Designing an antibody Fv against holo-[acyl-carrier-protein] synthase

This site on holo-[acyl-carrier-protein] synthase poses a problem of mixed chemistry. Nonpolar side chains lie among charged ones on its helices and strands, and a loop rich in proline and glycine offers mostly rings and backbone. An antibody has to cover the greasy surfaces without stripping water from polar groups that it cannot pair. All structures and binding outcomes described here are computed predictions, with no affinity measurements behind them.

Target sequence: MIVGVGIDVVDVARFMATIERVPALRTRLFTPDERDLPDASLAARFAAKEAIAKALGAPPGMSWQDATVRRVVGAQPVVEMTGTVLARARELGVDRFHLSISHDAGIASAMVVAERD

Starting Fv: VH: EVQLLESGGGLVQPGGSLRLSCAASGFDFDIHSMSWVRQAPGKGLEWVSSINFIESRIYYADSVKGRFTISRDNSKNTLYLQMNSLRAEDTAVYYCARLHLWFSSEYGGIDVWGQGTTVTVSS VL: QAVLTQPASLSASPGASASLTCTLRSGINVGRYAIYWYQQKPGSPPQYLLRYFSDSFKQQGSGVPSRFSGSKDASANAGILLISGLQSEDEADYYCMIGQSGGRVFGGGTKLTVL

Folding the sequences together gives this model.
């Protein structure tokens, strides 16, 4: 049963200009495992985290540090949830996320489907 | 201390234009989404417009779409509202408002309010 | 029908409690929204009090006394602002707010009188 869906779209150049201007934002938005990724990959993680928030009903107070988007070369990206993100997923009975990420024409996009049995 | 200081209000005739400014200080303006909220004399609060911190999401109330334009200049820590084709019903105190830190401006709420600037639209 | 409905006025005695309601329109489920609360005194801008989504997702505004608290009544489809130990300075207008479709929607406000 689909509990929620989320989509987000990010202009990569505009997002990275903001990160360059405010370096503390990188550490605020991304986990240590994400922080050194290339520009397009960081923008895609930002889009993915916004989509995750939407799929979970966007309760204010979910922490950016409690979601890590991981990708093994050649595989679909996966979401690792801890803390506030995991707590919200448990409130909704969500036991599966499906994540898709795309980058084209200077745009990063992400789609998330949250499911429960 | 966190401050939002609005300016640019005044008396204007119907059909006229005004540009409101909001100077922000005491916080990282670059990472906060921002809003304008208005309050007509003796009335409640009405949201007018919002802009997120990367300027990728801009929203307007139906009552102002096509007439008002929200913008920001992050190098000057300033939020703007360009108001064109003003009507009597636009008469209000206009508040600059900061949205709290969150994943998306679409779901965040106001945590800091400015002092307001008064716009009066009358013949 | 308004998206958020608040009673126009409420009176309570000093030291008592006041329960201010913010009822969402039929078809909009309170369980899916954070309810933001604002206090406004005459001649002043609004001030942020708190937000409540659930017991796991709530936040008190900076400097807001703990006698202010938020909750929800799911059966009434409403957000609740509870003010305990009422003081004369709590006399003010109180607004609730939700985020919806990229915008923000305010209730009509409740005038709280402390007699």
């Amino acid at each position: 049963m689909i509990v929620g869906v989320g989509i987000d779209v990010v202009d990569v150049a505009r997002f990275m200009a903001t990160i360059e201007r405010v370096p503390a934002l990188r550490t605020r938005l991304f986990t240590p495992d994400e922080r050194d990724l290339p520009d397009a990959s960081l923008a895609a993680r930002f889009a993915a985290k916004e989509a995750i928030a939407k799929a979970l009903g966007a309760p204010p107070g979910m922490s950016w540090q409690d979601a890590t988007v991981r990708r093994v070369v050649g595989a679909q990206p996966v979401v690792e949830m801890t803390g506030t993100v995991l707590a919200r997923a448990r409130e909704l009975g969500v036991d599966r996320f499906h994540l898709s990420i795309s980058h084209d024409a200077g745009i990063a996009s992400a789609m998330v489907v949250a499911e429960r049995d | 201390e966190v401050q939002l200081l609005e300016s640019g209000g005044g008396l204007v005739q119907p059909g006229g234009s005004l540009r409101l400014s909001c100077a922000a200080s005491g916080f990282d303006f670059d990472i906060h989404s921002m809003s304008w909220v208005r309050q007509a004399p003796g009335k409640g609060l009405e949201w007018v417009s919002s802009i997120n911190f990367i300027e990728s999401r801009i929203y307007y109330a139906d009552s102002v779409k096509g007439r008002f334009t929200i913008s920001r200049d992050n190098s000057k820590n300033t939020l703007y509202l360009q108001m064109n084709s003003l009507r009597a019903e636009d008469t209000a105190v206009y508040y600059c408002a900061r949205l709290h830190l969150w994943f998306s401006s679409e779901y965040g709420g106001i945590d800091v309010w400015g002092q307001g600037t008064t716009v009066t639209v009358s013949s | 029908q308004a998206v958020l409905t608040q009673p126009a006025s409420l009176s309570a005695s000093p030291g008592a409690s006041a329960s201010l309601t913010c009822t969402l329109r039929s078809g909009i489920n309170v369980g899916r929204y954070a309810i933001y609360w604002y206090q406004q005194k005459p001649g002043s801008p609004p001030q942020y009090l708190l937000r409540y989504f659930s017991d796991s997702f709530k936040q008190q505004g900076s400097g807001v006394p703990s006698r202010f608290s938020g909750s929800k009544d799911a059966s009434a489809n409403a957000g609740i602002l509870l003010i305990s130990g009422l003081q004369s300075e709590d006399e003010a207008d109180y607004y609730c707010m939700i985020g919806q479709s990229g915008g923000r929607v305010f209730g009509g406000g409740t005038k709280l009188t402390v007699l």

Residues are numbered sequentially along each chain, not by an antibody numbering scheme. Binder residues are marked heavy or light, and all others belong to the target. Each variant is built on, and compared with, the baseline, meaning the best design so far.

1. Light Y36F/F57Y removes a hydroxyl in CDR-L1 and adds one in CDR-L2. Light Y36 only grazes target P60, whereas light F57 lies against target P59, G61, M62, T84, R88 and E91. The pair is expected to hurt binding and is dropped. The variant cannot be placed reliably on the target, so its contacts are unknown. A hydroxyl may be hard to accommodate at light 57, but either substitution could be responsible.

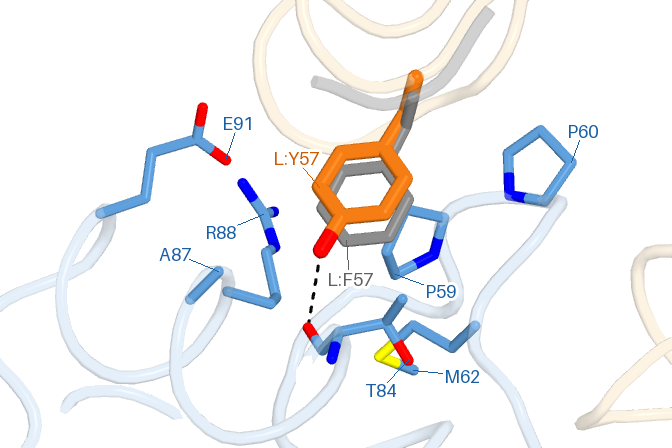
Light F57Y near target P59, M62, T84, R88 and E91, with the old side chain gray, the new one orange and target residues blue. Dashes in these pictures mark polar contacts in a single prediction; the text counts only contacts that most of the models share.

2. Light R32G/S54K changes an arginine that brushes target V3 and G57, and a serine that hydrogen bonds to target E91. Binding is expected to suffer, so the starting design remains the baseline. Again there is no trustworthy model of the complex. Although lysine complements glutamate in charge, it may be too long to replace the serine, and glycine may loosen CDR-L1. These possibilities cannot be separated.

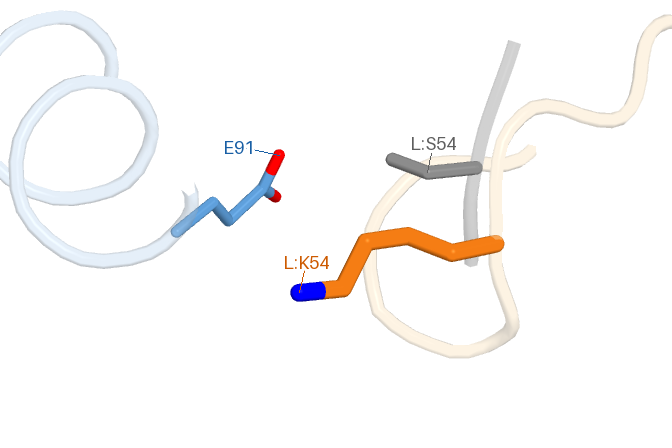
Light S54K beside target E91.

3. Heavy F103M replaces a CDR-H3 ring that sits among target K49, A53, M62, S63 and W64. This substitution is expected to help, and it enters the baseline. Methionine keeps those neighbors, reaches target V85 and forms a backbone-to-backbone hydrogen bond with target M62, although heavy W102 loses contact with target A58 and P59. A flexible, unbranched side chain probably follows this pocket better than a rigid ring, letting the backbones meet.

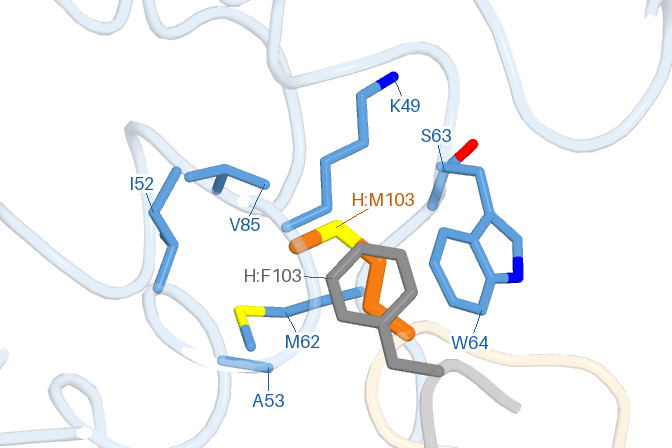
Heavy F103M among target K49, A53, M62, S63, W64 and V85.

4. Light Q100L puts a nonpolar side chain at a CDR-L3 position with no lasting target contact. Predicted binding is essentially unchanged, and glutamine stays. Leucine finds no partner either, which suggests that added hydrophobicity is of little use without a surface to cover.

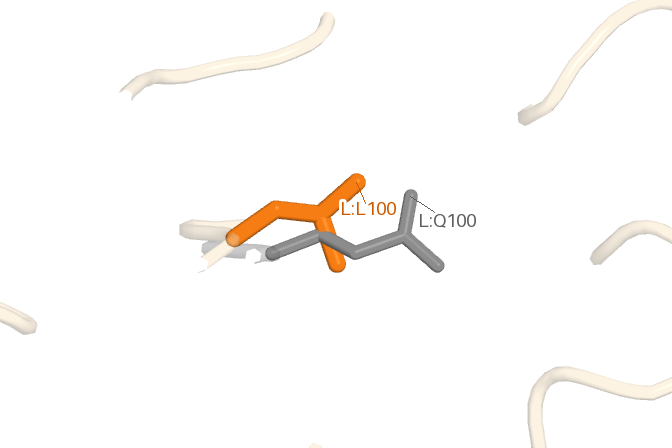
Light Q100L, with no target residue near enough to be drawn.

5. Heavy R57L removes a CDR-H2 arginine that forms a salt bridge with target D8 but also lies near the positive charge of target K54. The change is expected neither to help nor to hurt, and it is not kept. Leucine makes no persistent contact, while heavy S104 gains a hydrogen bond to target E50. That bond and the relief of repulsion may offset the lost salt bridge.

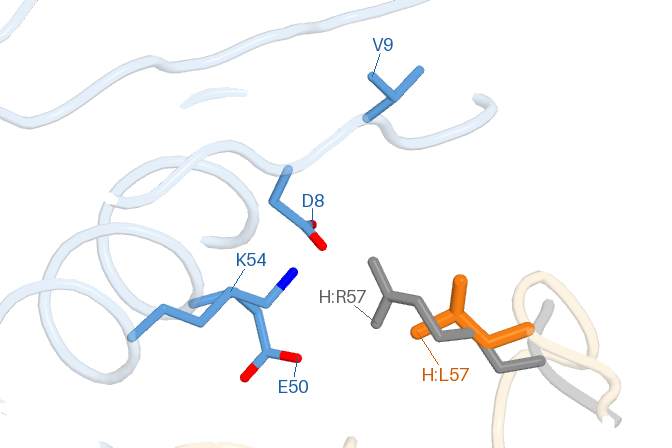
Heavy R57L with target D8, V9, E50 and K54.

6. Light F57K exchanges the ring resting on target P59, M62 and R88 for a positively charged chain. It is expected to hurt badly, and phenylalanine is retained. No dependable bound arrangement emerges, so the explanation rests on the baseline structure: lysine would probably give up broad nonpolar contact while bringing a like charge toward target R88.

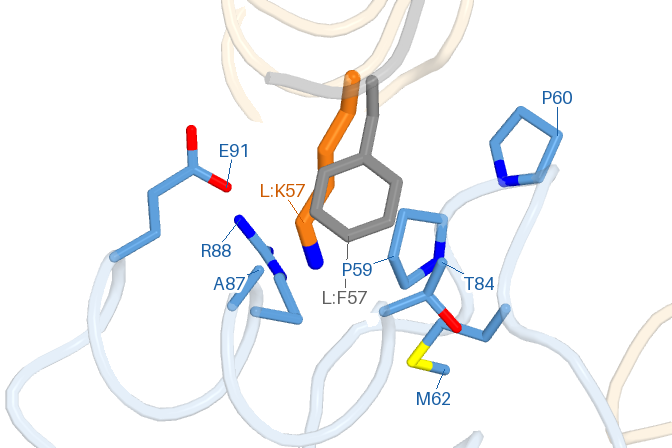
Light F57K, laid onto the earlier design's pose, near target P59, M62, T84, R88 and E91.

7. Heavy E55L alters a CDR-H2 glutamate that only just reaches target R14. The substitution is expected to help and is carried forward. Leucine settles against target V10, R14 and F15, and its backbone hydrogen bonds to that arginine. Elsewhere, heavy S104 gains a hydrogen bond to target E50, while heavy F53 leaves target L29 and F46, and heavy I54 leaves target T18. Despite the nearby positive charge, this patch seems to reward nonpolar coverage more than a loosely placed acid.

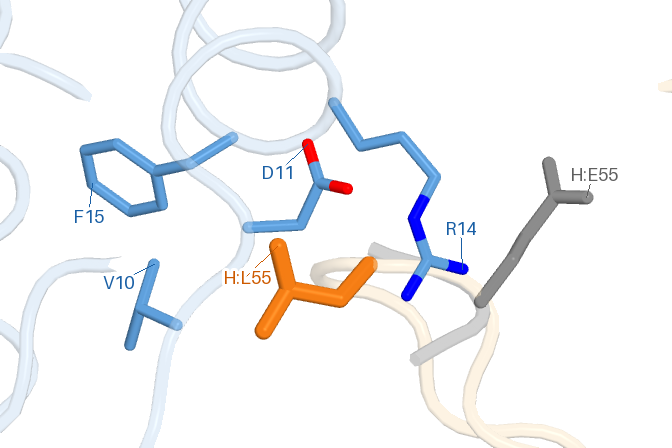
Heavy E55L near target V10, D11, R14 and F15.

8. Heavy R57S shortens the arginine, which now pairs with target D8 and hydrogen bonds to the backbone of target V9. Little difference in binding is expected, so the baseline stands. Serine holds no steady contact, and the bond from heavy S104 to target E50 disappears. With leucine also tolerated, the arginine's interactions appear to bring little net benefit, perhaps because they barely repay the cost of displacing water.

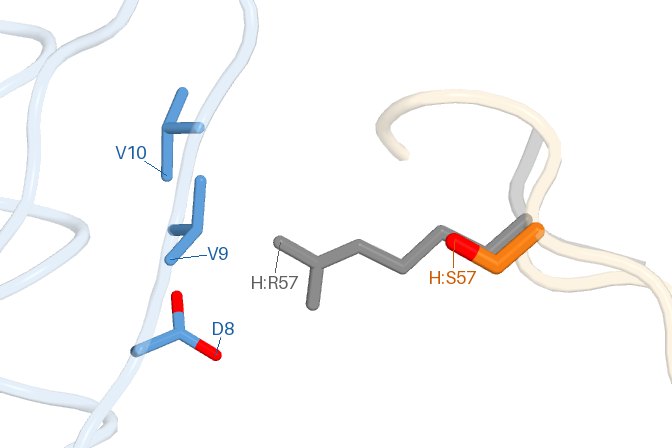
Heavy R57S with target D8, V9 and V10.

9. Heavy I31L moves the branch point of a CDR-H1 side chain that leans on target L25. This is expected to help, and the baseline takes it up. Leucine touches target V22 as well as L25. Since the two side chains are isomers of similar hydrophobicity, shape is the likely reason: branching farther from the backbone seems to suit this surface.

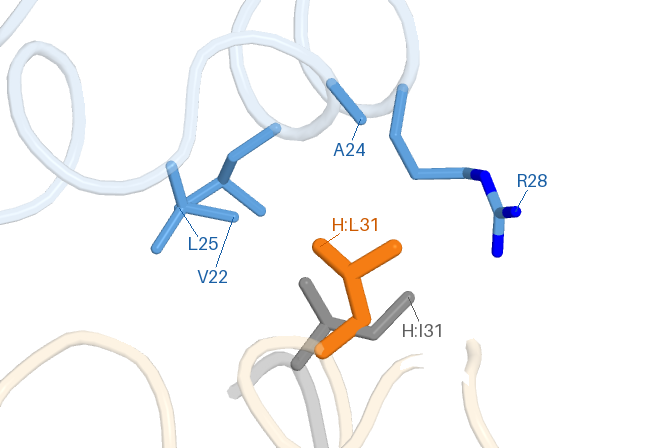
Heavy I31L beside target V22, A24, L25 and R28.

10. Heavy Y107M replaces a CDR-H3 tyrosine lying against target A58. The predicted effect is neutral, and tyrosine remains. Methionine only skims the alanine, while light F57 gains contact with target E91. Either these shifts balance, or the ring's contact contributes little.

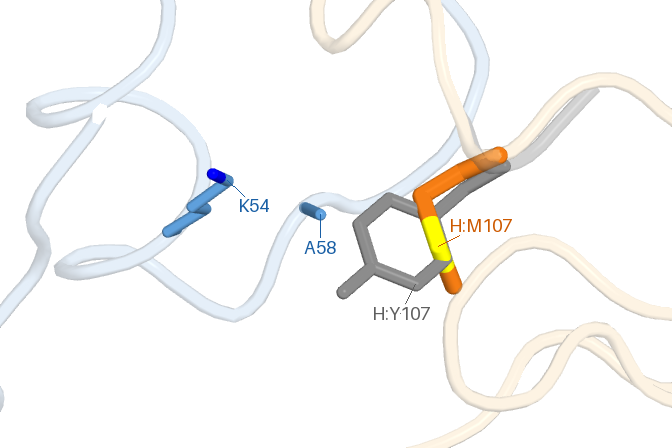
Heavy Y107M near target K54 and A58.

11. Heavy L101E/W102Y changes adjacent CDR-H3 residues, a leucine that contacts target R28 and W64 and a tryptophan that covers target P60 and G61. Together they are expected to leave binding about where it is, and neither is adopted. Glutamate scarcely reaches target R28 and forms no salt bridge, while tyrosine preserves the tryptophan's contacts. Heavy L55 and M103 gain contact with target R14 and I52, respectively, but heavy I54 loses a backbone hydrogen bond to target T18. Gains and losses may cancel.

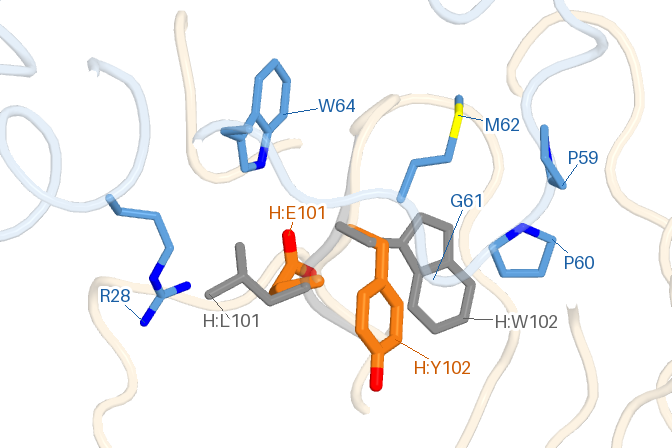
Heavy L101E/W102Y with target R28, P60, G61 and W64.

12. Heavy W102F/light S56L shrinks the ring over target P60 and G61 and enlarges a CDR-L2 serine that is in marginal contact with target E91. The combination is expected to help, so both substitutions join the baseline. Phenylalanine covers the same loop residues, and leucine now rests against target E91, presumably along its methylene groups. A smaller ring may suffice on the loop while leucine buries more surface, but neither substitution is tested alone.

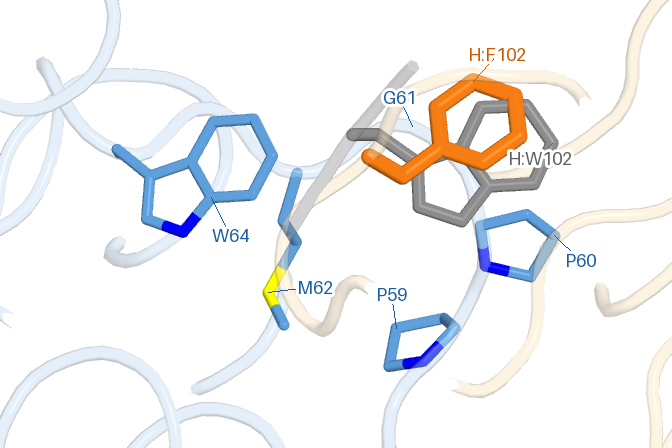
Heavy W102F near target P59, P60, G61, M62 and W64.

13. Heavy S104A deletes a CDR-H3 hydroxyl that hydrogen bonds to target E50. No appreciable change in binding is expected, and serine is kept. Alanine bonds to the glutamate through its backbone instead, while heavy S105 loses its side-chain and backbone bonds to the same residue. This polar network seems able to rearrange at little cost.

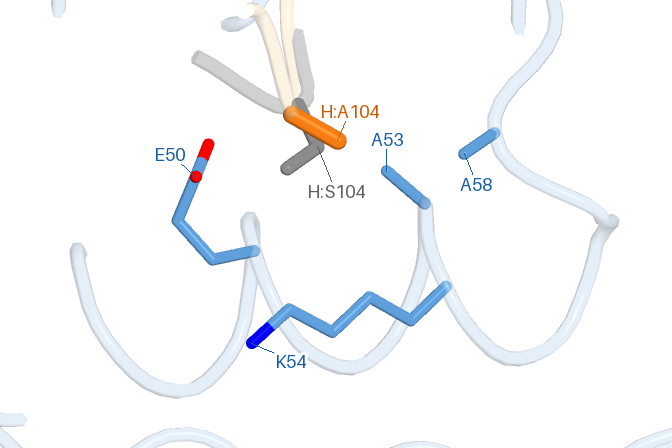
Heavy S104A with target E50, A53, K54 and A58.

14. Heavy H100E/light G99A changes a residue in CDR-H3 and one in CDR-L3, neither in sustained contact with the target. The pair is expected to help and becomes part of the baseline. Neither new residue makes a steady contact, so the contacts do not explain the gain. An effect on loop shape or overall charge is possible, and the credit cannot be divided.

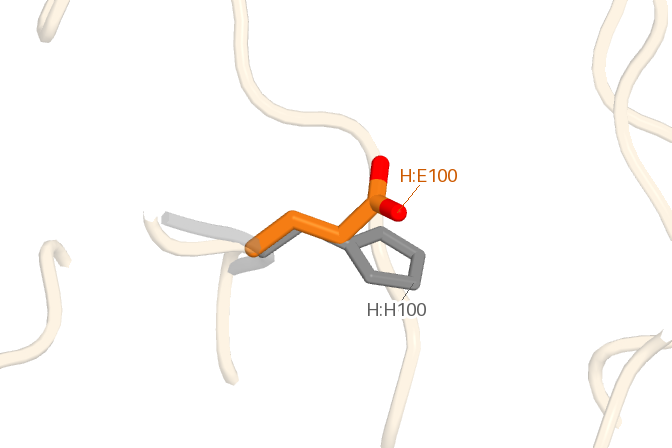
Heavy H100E, with no target residue close enough to show.

15. Heavy M103Y places a phenol where methionine fits among target K49, A53, M62, S63 and W64 and shares a backbone hydrogen bond with M62. This is expected to hurt severely, and methionine stays. Tyrosine keeps those neighbors and forms hydrogen bonds to the backbone of target K49 and, through its own backbone, to target W64, but the bond to M62 is gone. Although light F57 gains target G61, heavy L101 loses target W64, heavy F102 loses target G61, and heavy S105 loses its backbone bond to target E50. The bulky ring probably displaces the surrounding loop, consistent with the earlier preference for methionine over phenylalanine.

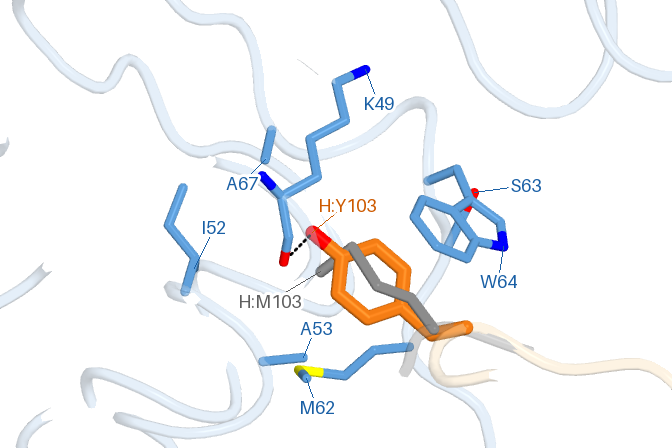
Heavy M103Y among target K49, A53, M62, S63 and W64.

16. Light R51F changes a framework arginine that lies against target P60. Binding is expected to hold level, so the baseline is unaltered. Phenylalanine meets the same proline. Heavy F53 gains target L29 and heavy M103 gains target A67, while heavy E106 comes near the like charge of target E50. Either side chain at light 51 seems to give the proline an adequate surface.

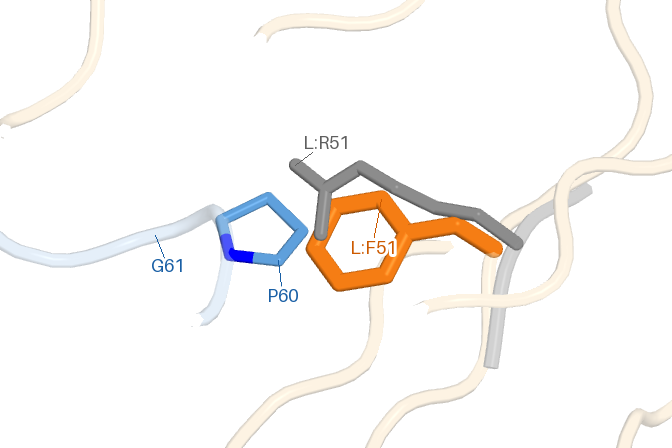
Light R51F beside target P60 and G61.

17. Light F53I/F57S removes two CDR-L2 rings. Light F53 contacts target P59, P60 and R88, and light F57 spans target P59, M62, T84, R88 and E91. The substitutions are expected to hurt and are set aside. Isoleucine only brushes target P59 and R88, serine just reaches target P60, and light L56 loses its hold on target E91. The smaller side chains probably cannot bridge the target's loop and helix, though their separate costs are unknown.

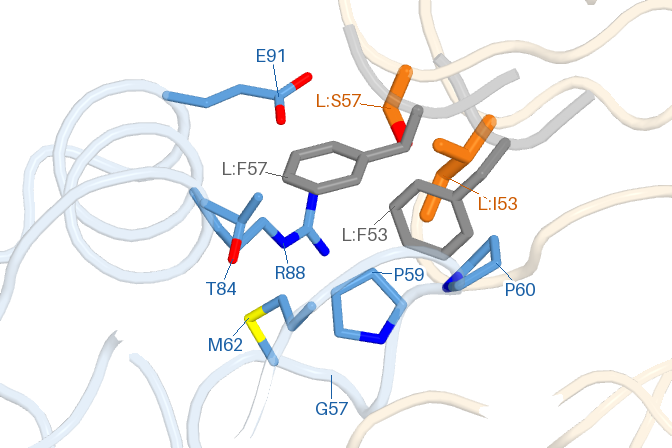
Light F53I/F57S with target P59, P60, M62, T84, R88 and E91.

The best design overall is variant 14, which is predicted to bind far better than the start and has a confidently modelled interface. It carries heavy I31L/E55L/H100E/W102F/F103M and light S56L/G99A.

Final Fv: VH: EVQLLESGGGLVQPGGSLRLSCAASGFDFDLHSMSWVRQAPGKGLEWVSSINFILSRIYYADSVKGRFTISRDNSKNTLYLQMNSLRAEDTAVYYCARLELFMSSEYGGIDVWGQGTTVTVSS VL: QAVLTQPASLSASPGASASLTCTLRSGINVGRYAIYWYQQKPGSPPQYLLRYFSDLFKQQGSGVPSRFSGSKDASANAGILLISGLQSEDEADYYCMIAQSGGRVFGGGTKLTVL

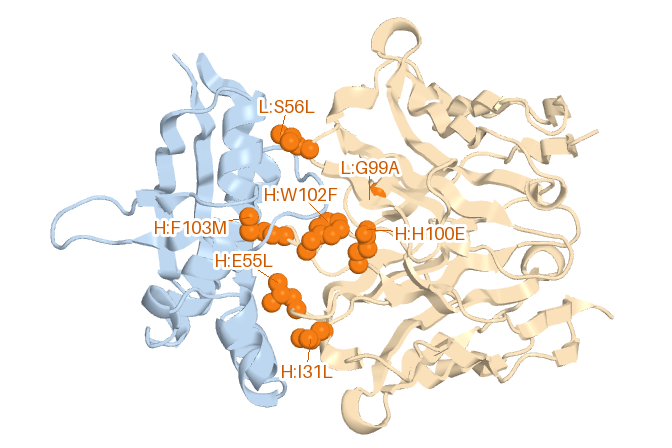
The whole final complex, with the target pale blue, the binder pale orange and side chains that differ from the start as orange spheres.

For this target, the predictions favor nonpolar side chains of well-matched shape. Heavy 103 does best with flexible methionine in the pocket formed by target K49, A53 and M62 to W64, where both aromatic residues fare worse. Leucine is preferred to glutamate at heavy 55, against target V10 and F15, and to isoleucine at heavy 31, against target L25.

On the light chain, the predictions favor phenylalanine at 57, between the target's P59 loop and R88 helix. Every variant that alters it fares worse, although only lysine is tested alone. Light F53 and S54 are sensible to retain, on evidence from paired substitutions. Heavy F102 with light L56, and heavy E100 with light A99, are likewise supported only as pairs.

Heavy 57, 104 and 107 and light 51 and 100 tolerate the replacements tried without a predicted gain. The clearest things to avoid are a ring at heavy 103 and a positive charge at light 57. More broadly, the predictions favor preserving close nonpolar fit over pursuing a salt bridge or hydrogen bond that disturbs it.